The starting design was a 71-residue minibinder that laid two helices against its target, a (2Fe-2S)-binding protein. Binding effects and structures described here were predicted by computation, and none is an experimental observation.

Target sequence: MNIEITINGKLIKREVPVNRRLLDFLRDDLGLKGTKYGCDQGECGACSIILNDKIVTSCIILMAQIPPDSTVLTIEGKDQILQLIQEKFKEFGAAQCGACTPGVIMAATSLLHLNPKANQEEIEEGLCGVLCRCTGYTKIYDAIKEAQKQL

Starting binder sequence: LEELINAMRYLHWEIEDEKDKQLKKVTRKSKGLSPRERKRAYRKVIRELYRLQAKVIDFLIELIEEEERKQ

A model of the two together, with the target as the first chain:
Amino acid sequence: MNIEITINGKLIKREVPVNRRLLDFLRDDLGLKGTKYGCDQGECGACSIILNDKIVTSCIILMAQIPPDSTVLTIEGKDQILQLIQEKFKEFGAAQCGACTPGVIMAATSLLHLNPKANQEEIEEGLCGVLCRCTGYTKIYDAIKEAQKQL
Amino acid sequence: LEELINAMRYLHWEIEDEKDKQLKKVTRKSKGLSPRERKRAYRKVIRELYRLQAKVIDFLIELIEEEERKQ
């Protein structure tokens, strides 16, 4: 099938198999390896990216399911909130390993785009799709709250 | 086949919208819950609705493969 999709601000026009997963397209077809494999069943959220301003798990999305003219933001992309979140995660030591951190960063970015004044429970809501066992959630929440002060 | 793919695309995003609604409902109803209890409630919603989305994908893959065998 022929697709037209904007990924990290670049228009991509390609022919892809109808059953190509978004996760595999990003990593294998485009070489965007910052989006990580996880459970491949949507449960762990390690593969999370922003599609049309929504946080989604790329491992359970087929390219055929993506609406025409959709936009995708991955960890490699340029975005003001994404950059701010990455800086605060580094500052607060909220990034201990490479497996879950990109997914958490993308979920936090989506959260603050949609709800820049999110309270504690709303932050928990925004991050609930990503399981992280390597980093304490307290550090993650603190980094997000500090990022909010600069919005 | 194209109409069915479009219907399955629509269904996937309707499930995603329902997930968002259910998560907001947990937030509103969880004021008296501990952070651990809130996380458990959120994860129940996530697990249930992602299971539905995974079933939609499995069904769509099967339909695509069946159509390819007819050709």

In helix 1 of the binder, Arg9, His12 and Trp13 gathered around target Gln65, while Asp20 formed a salt bridge with target Lys54. Binder Leu23, Lys24, Thr27, Arg38 and Tyr42 faced an acidic target helix carrying Glu121, Glu124, Glu125 and Cys128. The rest of helix 2 ran past target Glu43 and along a hydrophobic loop containing Ile60 and Leu62.

All substitutions were in the binder. Each mutant was compared with the parent sequence, meaning the best design up to that point, and substitutions were carried forward only when a mutant ranked higher.

## Mutant 1: Leu60Thr

Leu60Thr left the ranking essentially unchanged. The smaller, more polar threonine in helix 2 still rested against target Leu62, suggesting that this contact did not need a full leucine. Elsewhere, binder Trp13 lost touch with target Pro67, and binder Ile46 with target Gly129, at no evident cost.

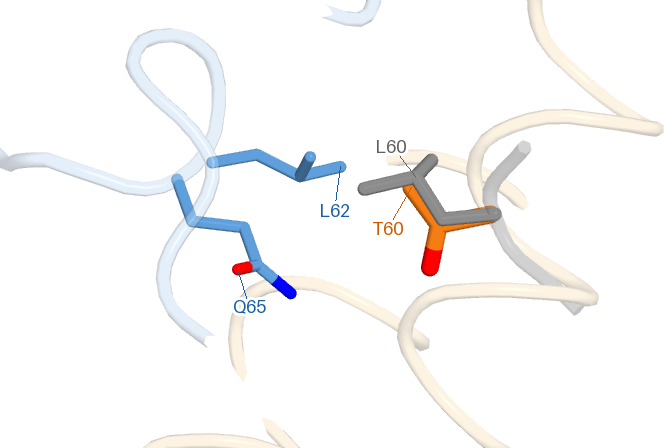
Leu60Thr beside target Leu62 and Gln65, with the old side chain in gray, the new one in orange and target residues in blue. Only one of the repeated predictions is pictured each time, with dashes for its possible hydrogen bonds; only those that persist from model to model count as bonds in the text.

## Mutant 2: Leu23Phe + Ile46Leu

Leu23Phe + Ile46Leu gave a predicted loss. Phe23 kept the leucine's contacts with target Glu125 and Cys128, while Leu46 held target Cys128 but lost Gly129. Farther away, binder Trp13 lost its hydrogen bond to the target Gln65 backbone and its packing against target Leu51 and Pro67. Reshaping two residues around the same cysteine may have shifted helix 1, but neither could be blamed individually.

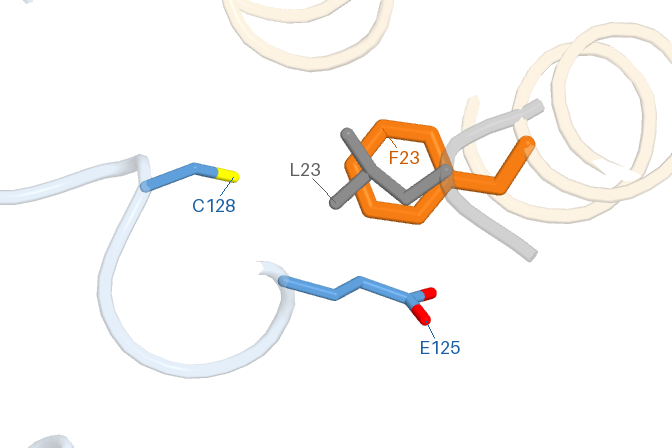
Leu23Phe with target Glu125 and Cys128.

## Mutant 3: Arg9Gln + Tyr42Arg

Arg9Gln + Tyr42Arg was level with the parent sequence by the score. Gln9 lost the arginine's hydrogen bond to the target Ala64 backbone and only grazed the surface. In helix 2, Arg42 gave up the tyrosine's hydrogen bond to the target Glu121 backbone, but formed a salt bridge with Glu124 and stayed against Glu125 and Cys128. A long cation was a plausible match for this acidic helix, although the pair brought no net benefit.

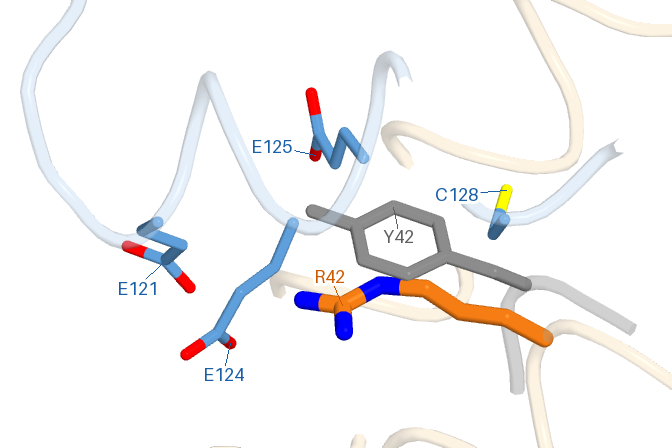
Tyr42Arg with target Glu121, Glu124, Glu125 and Cys128.

## Mutant 4: Glu16Leu

With Glu16Leu, the modelled interaction was neither stronger nor weaker. This helix 1 position exchanged contact with target Lys54 for hydrophobic contact with target Val56. That may have been offset by the loss of the hydrogen bond from binder Trp13 to target Gln65 and the salt bridge from binder Lys24 to target Glu125.

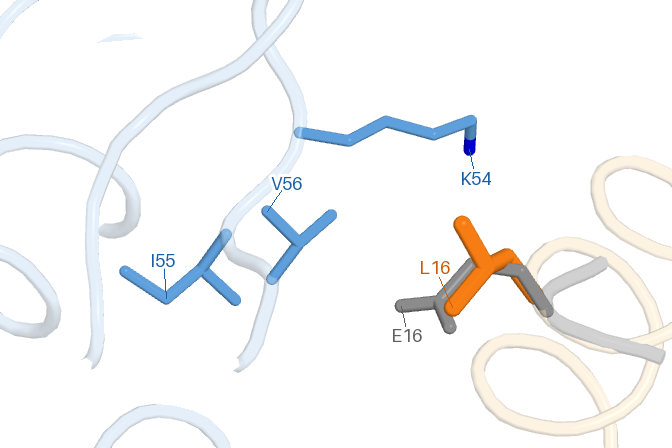
Glu16Leu with target Lys54, Ile55 and Val56.

## Mutant 5: Leu23Tyr + Ile61Trp

Leu23Tyr + Ile61Trp ranked far lower. In the parent sequence, binder Leu23 lay against target Glu125 and Cys128, and binder Ile61 against target Leu62. The mutant could not be placed reliably on the target, so its contacts were unknown. Large aromatic rings at two separate parts of the interface may have prevented the helices from seating.

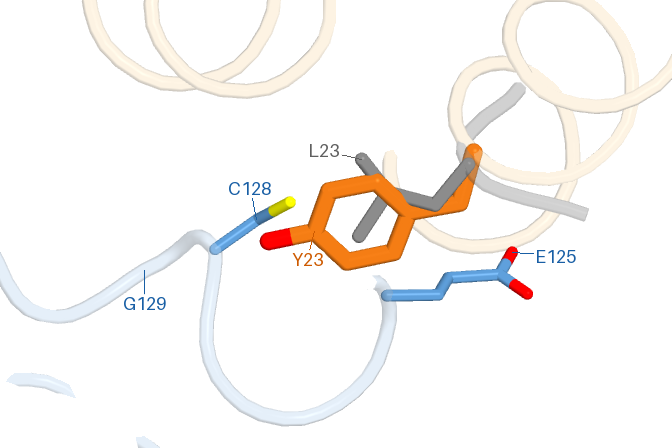
Leu23Tyr with target Glu125, Cys128 and Gly129.

## Mutant 6: Arg9Met + Leu23Phe

Arg9Met + Leu23Phe produced no clear predicted change. Met9 replaced the hydrogen bond to target Ala64 with packing against Ala64 and Gln65. Phe23 touched target Cys128 but no longer Glu125. Phenylalanine was thus tolerated at position 23 in this pairing, though opposing effects of the two substitutions could not be excluded.

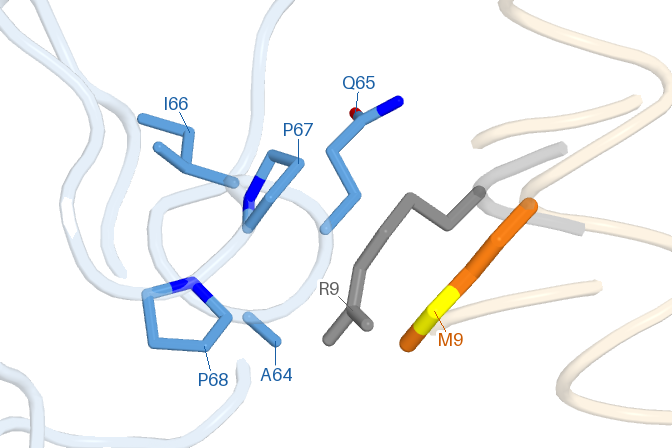
Arg9Met with target Ala64, Gln65, Ile66 and Pro67.

## Mutant 7: Arg9Ile

Arg9Ile was far superior by the score and became the parent sequence. Isoleucine kept the packing against target Gln65 while giving up the hydrogen bond to Ala64. Binder Trp13 moved off target Pro67 and onto Gln65, and hydrogen bonds appeared from binder His12 to the target Ile60 backbone and from binder Glu65 to target Asn19.

A compact, beta-branched side chain probably fitted here better than long, flexible ones. The same His12 and Trp13 changes had occurred in mutants 3 and 6 without benefit, so they alone did not explain the result.

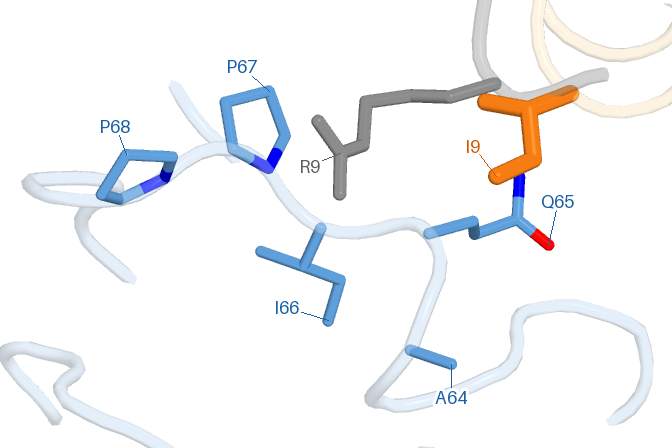
Arg9Ile with target Ala64, Gln65, Ile66 and Pro67.

## Mutant 8: Thr27His

Thr27His weakened the modelled interaction. Threonine in helix 1 had touched target Glu121 and hydrogen-bonded to Glu125, whereas histidine kept only the Glu121 contact. The salt bridge from binder Lys24 to target Glu125 also disappeared, as did the hydrogen bond from binder Tyr42 to target Glu121. The small hydroxyl side chain apparently suited this polar network better than a ring.

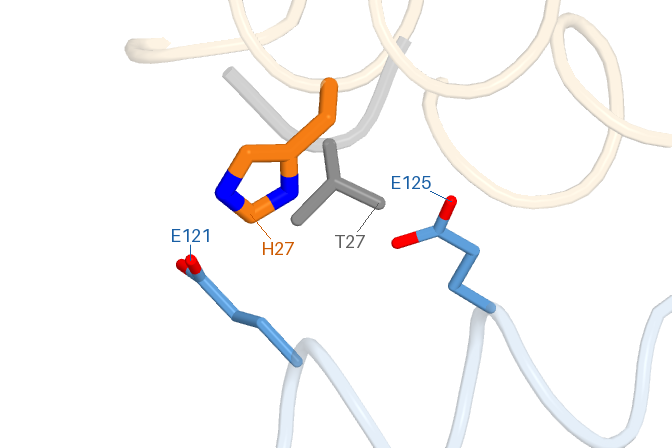
Thr27His with target Glu121 and Glu125.

## Mutant 9: Lys39Met + Tyr50Asn

Lys39Met + Tyr50Asn brought a predicted gain, and both helix 2 substitutions entered the parent sequence. Lys39 had only brushed target Tyr137, whereas Met39 nestled against Glu124, Cys128 and Tyr137. Asn50 lost the tyrosine's contact with target Thr57, stayed against Gly42 and Ile60, and added a hydrogen bond to the Gly42 backbone. Fuller nonpolar packing and a short amide matched to exposed backbone were both plausible contributors, but neither was tested alone.

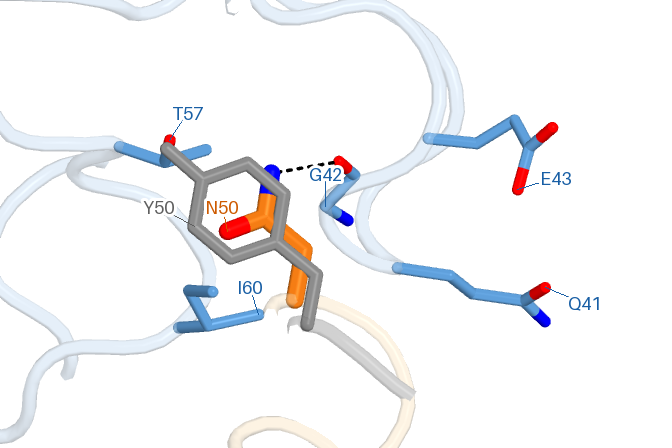
Tyr50Asn with target Gln41, Gly42, Glu43, Thr57 and Ile60.

## Mutant 10: Ile9Arg

The reversion Ile9Arg ranked lower than the parent sequence. Arginine recovered its hydrogen bond to the target Ala64 backbone but lacked the isoleucine's packing against Gln65, and binder Glu65 lost its bond to target Asn19. This supported the inference that compact nonpolar contact was worth more here than a hydrogen bond from a flexible, charged side chain.

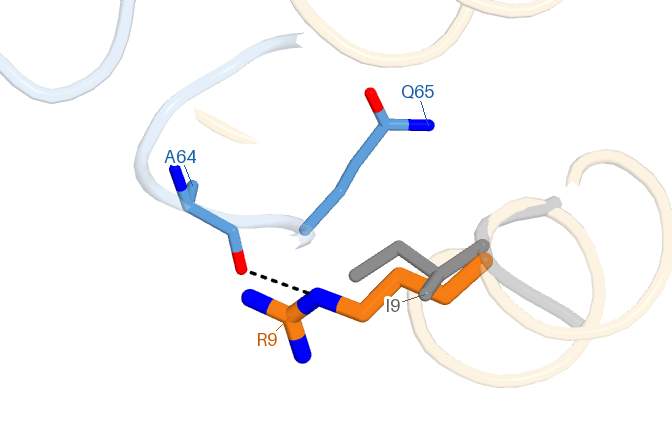
Ile9Arg with target Ala64 and Gln65.

## Mutant 11: Asp58Glu

Asp58Glu made no appreciable difference to the score. Neither acid at this helix 2 position engaged the target consistently, so adding a methylene group while keeping the charge had little to act on.

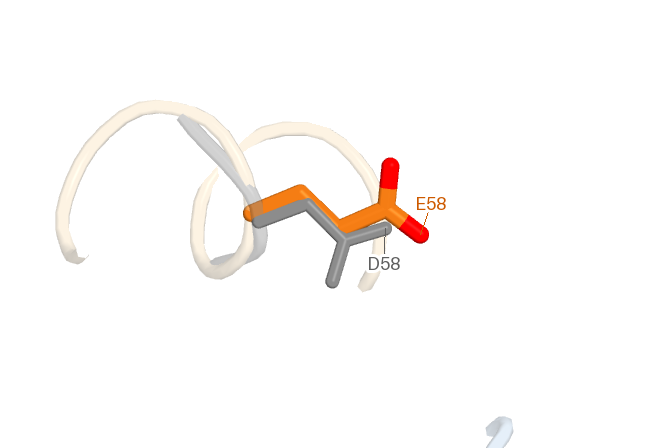
Asp58Glu, with no target residue near enough to be drawn.

## Mutant 12: Arg51Asn

Arg51Asn ranked alongside the parent sequence. Arginine in helix 2 had formed a salt bridge with target Glu43, while the shorter asparagine only skimmed target Gln41 and Glu43. The bridge appeared dispensable, perhaps because binder Arg47 still paired with the same glutamate.

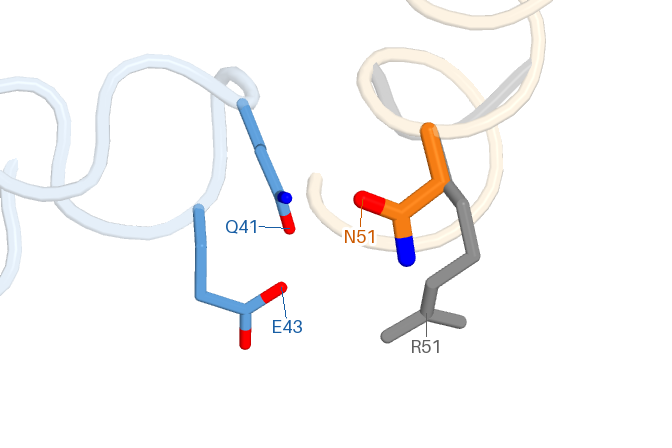
Arg51Asn with target Gln41 and Glu43.

## Mutant 13: Ile9Arg + Lys44Arg

Ile9Arg + Lys44Arg was inferior by the score. Arg9 again traded packing against target Gln65 for a hydrogen bond to the Ala64 backbone. Position 44 in helix 2 made no lasting target contact as either lysine or arginine. The reversion, already unfavorable by itself in mutant 10, was the likely cause.

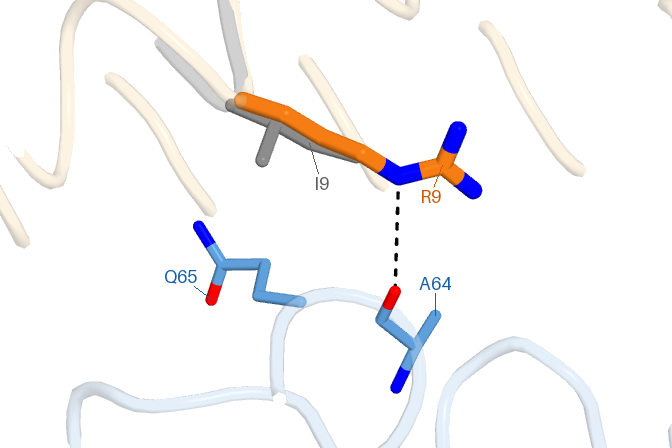
Ile9Arg with target Ala64 and Gln65.

## Mutant 14: Lys31Arg + Ile46Met

Lys31Arg + Ile46Met left the modelled interaction about as strong as before. Position 31, in the loop between the binder helices, stayed off the interface. Met46 retained target Cys128 but lost Gly129, as Leu46 had in mutant 2. Contact with the glycine therefore seemed nonessential, and was unlikely to explain that earlier loss by itself.

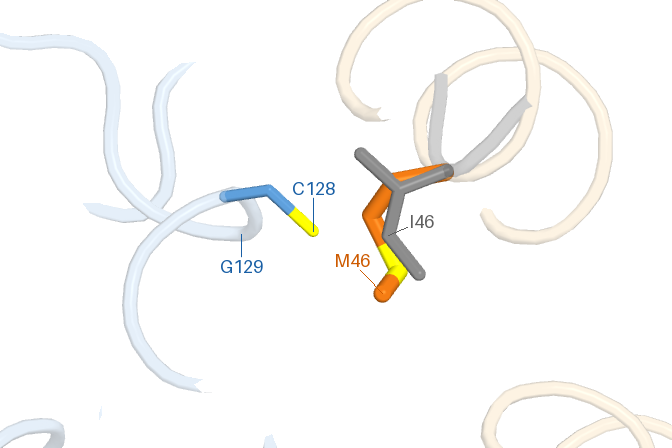
Ile46Met with target Cys128 and Gly129.

## Mutant 15: Ile9Arg + Ile57Thr

A predicted loss followed Ile9Arg + Ile57Thr. This time Arg9 both bonded to target Ala64 and touched Gln65. In helix 2, Thr57 kept target Ile60 and Leu62, lost target Ile61, and hydrogen-bonded to the Ile60 backbone. Binder His12 meanwhile lost its hydrogen bonds to that backbone and to target Gln65. Threonine may have competed with the histidine, but the reversion alone could have accounted for the decline.

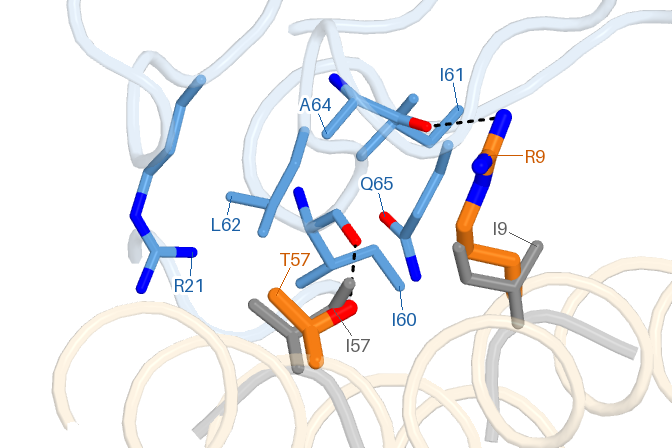
Ile57Thr and Ile9Arg with target Ile60, Ile61, Leu62, Ala64 and Gln65.

## Mutant 16: Tyr42Asp

The modelled interaction became weaker with Tyr42Asp. Tyrosine had spanned target Glu124, Glu125 and Cys128, but aspartate reached only the cysteine. Binder Leu23 and Lys24 also lost target Glu125, and binder Thr27 lost target Glu121. A short acid probably covered too little surface and was repelled by the glutamates, consistent with the long, basic arginine being tolerated in mutant 3.

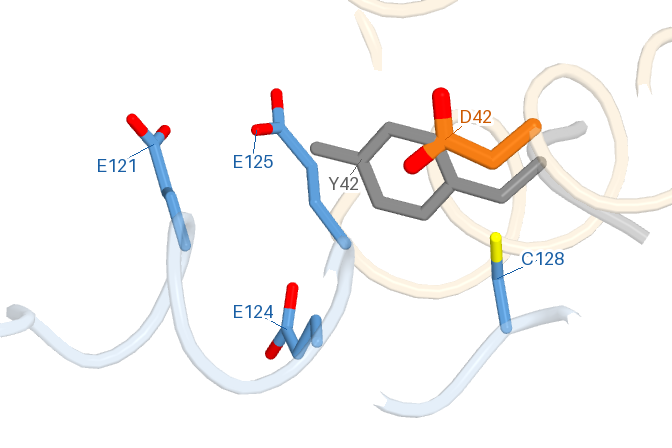
Tyr42Asp with target Glu121, Glu124, Glu125 and Cys128.

## Mutant 17: His12Phe + Leu23Val

His12Phe + Leu23Val caused a large predicted loss. Phe12 lay against target Leu51, Ile61 and Gln65, but could not make the histidine's hydrogen bonds to Gln65 and the Ile60 backbone. The adjacent binder Trp13 lost its contacts with target Leu51 and Gln65, including the backbone hydrogen bond. Val23 still touched target Glu125 and Cys128. The contacts pointed to position 12, although the two substitutions were not separated.

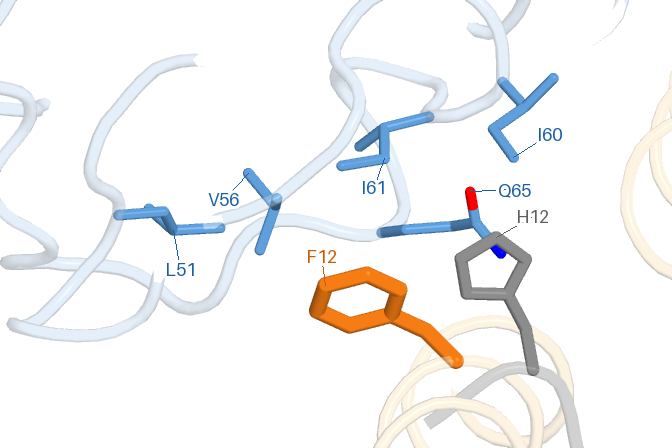
His12Phe with target Leu51, Val56, Ile60, Ile61 and Gln65.

## Mutant 18: Ile9Val

Ile9Val was comparable to the parent sequence by the score. Valine sat against target Gln65 as isoleucine had, and the other contacts were preserved. The shared beta-branched shape seemed to matter more than the extra carbon of isoleucine.

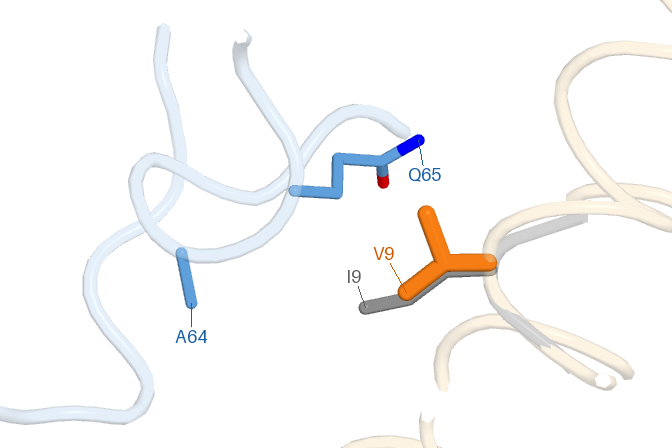
Ile9Val with target Ala64 and Gln65.

## Mutant 19: Asp17Glu + Leu23Ala

Asp17Glu + Leu23Ala ranked lower. Despite keeping its charge, Glu17 in helix 1 lost the aspartate's salt bridge with target Lys54. Ala23 scarcely reached target Glu125 and Cys128, and binder Arg38 lost its salt bridge with target Glu121 and its packing against Glu121 and Glu124. Either a poorly placed carboxylate or the space left by alanine could have contributed.

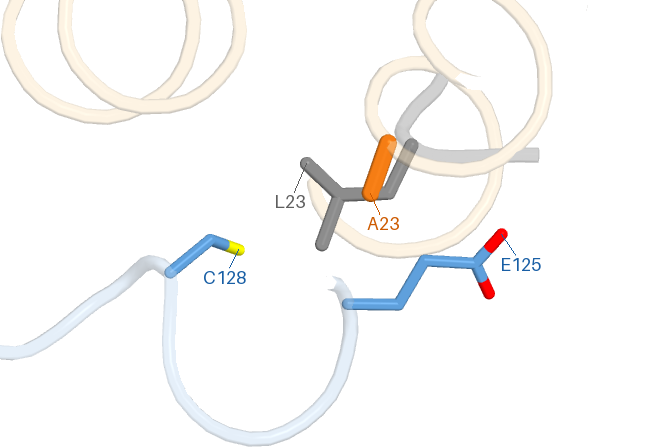
Leu23Ala with target Glu125 and Cys128.

## Final design and target preferences

The best design was mutant 9, which carried Arg9Ile + Lys39Met + Tyr50Asn. It ranked far higher than the starting design, and its interface was predicted with confidence.

Final binder sequence: LEELINAMIYLHWEIEDEKDKQLKKVTRKSKGLSPRERMRAYRKVIRELNRLQAKVIDFLIELIEEEERKQ

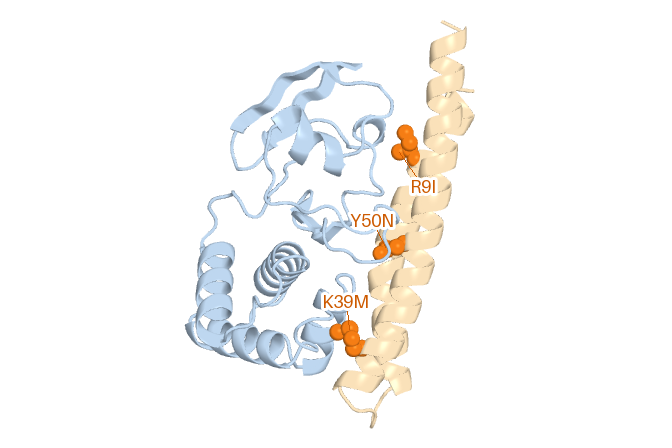
The whole final complex, with the target in pale blue, the binder in pale orange and side chains that differ from the start as orange spheres.

Around target Gln65, the predictions favored isoleucine or valine at binder position 9, the best-supported preference. Beside it, His12 and Trp13 supplied rings capable of hydrogen bonding, and Asp17 paired with target Lys54.

At the acidic target helix, they favored nonpolar cover for Cys128, provided by binder Leu23, Met39, Tyr42 and Ile46, with Lys24, Thr27 and Arg38 as polar partners for the glutamates. Leucine was never bettered at position 23, though every alternative came with a second substitution. Farther along helix 2, the preferred design placed Arg43 and Arg47 at target Glu43, Asn50 at the target Gly42 backbone, and Ile57 and Ile61 against target Leu62. Binder positions 16, 31, 46, 51, 58 and 60 each tolerated a substitution.

The predictions argued against arginine at binder position 9, histidine at 27 and aspartate at 42. Less certainly, because the substitutions were paired, they also disfavored removing the hydrogen-bonding ring at 12, cutting Leu23 back to alanine, and placing large aromatics at 23 and 61 together.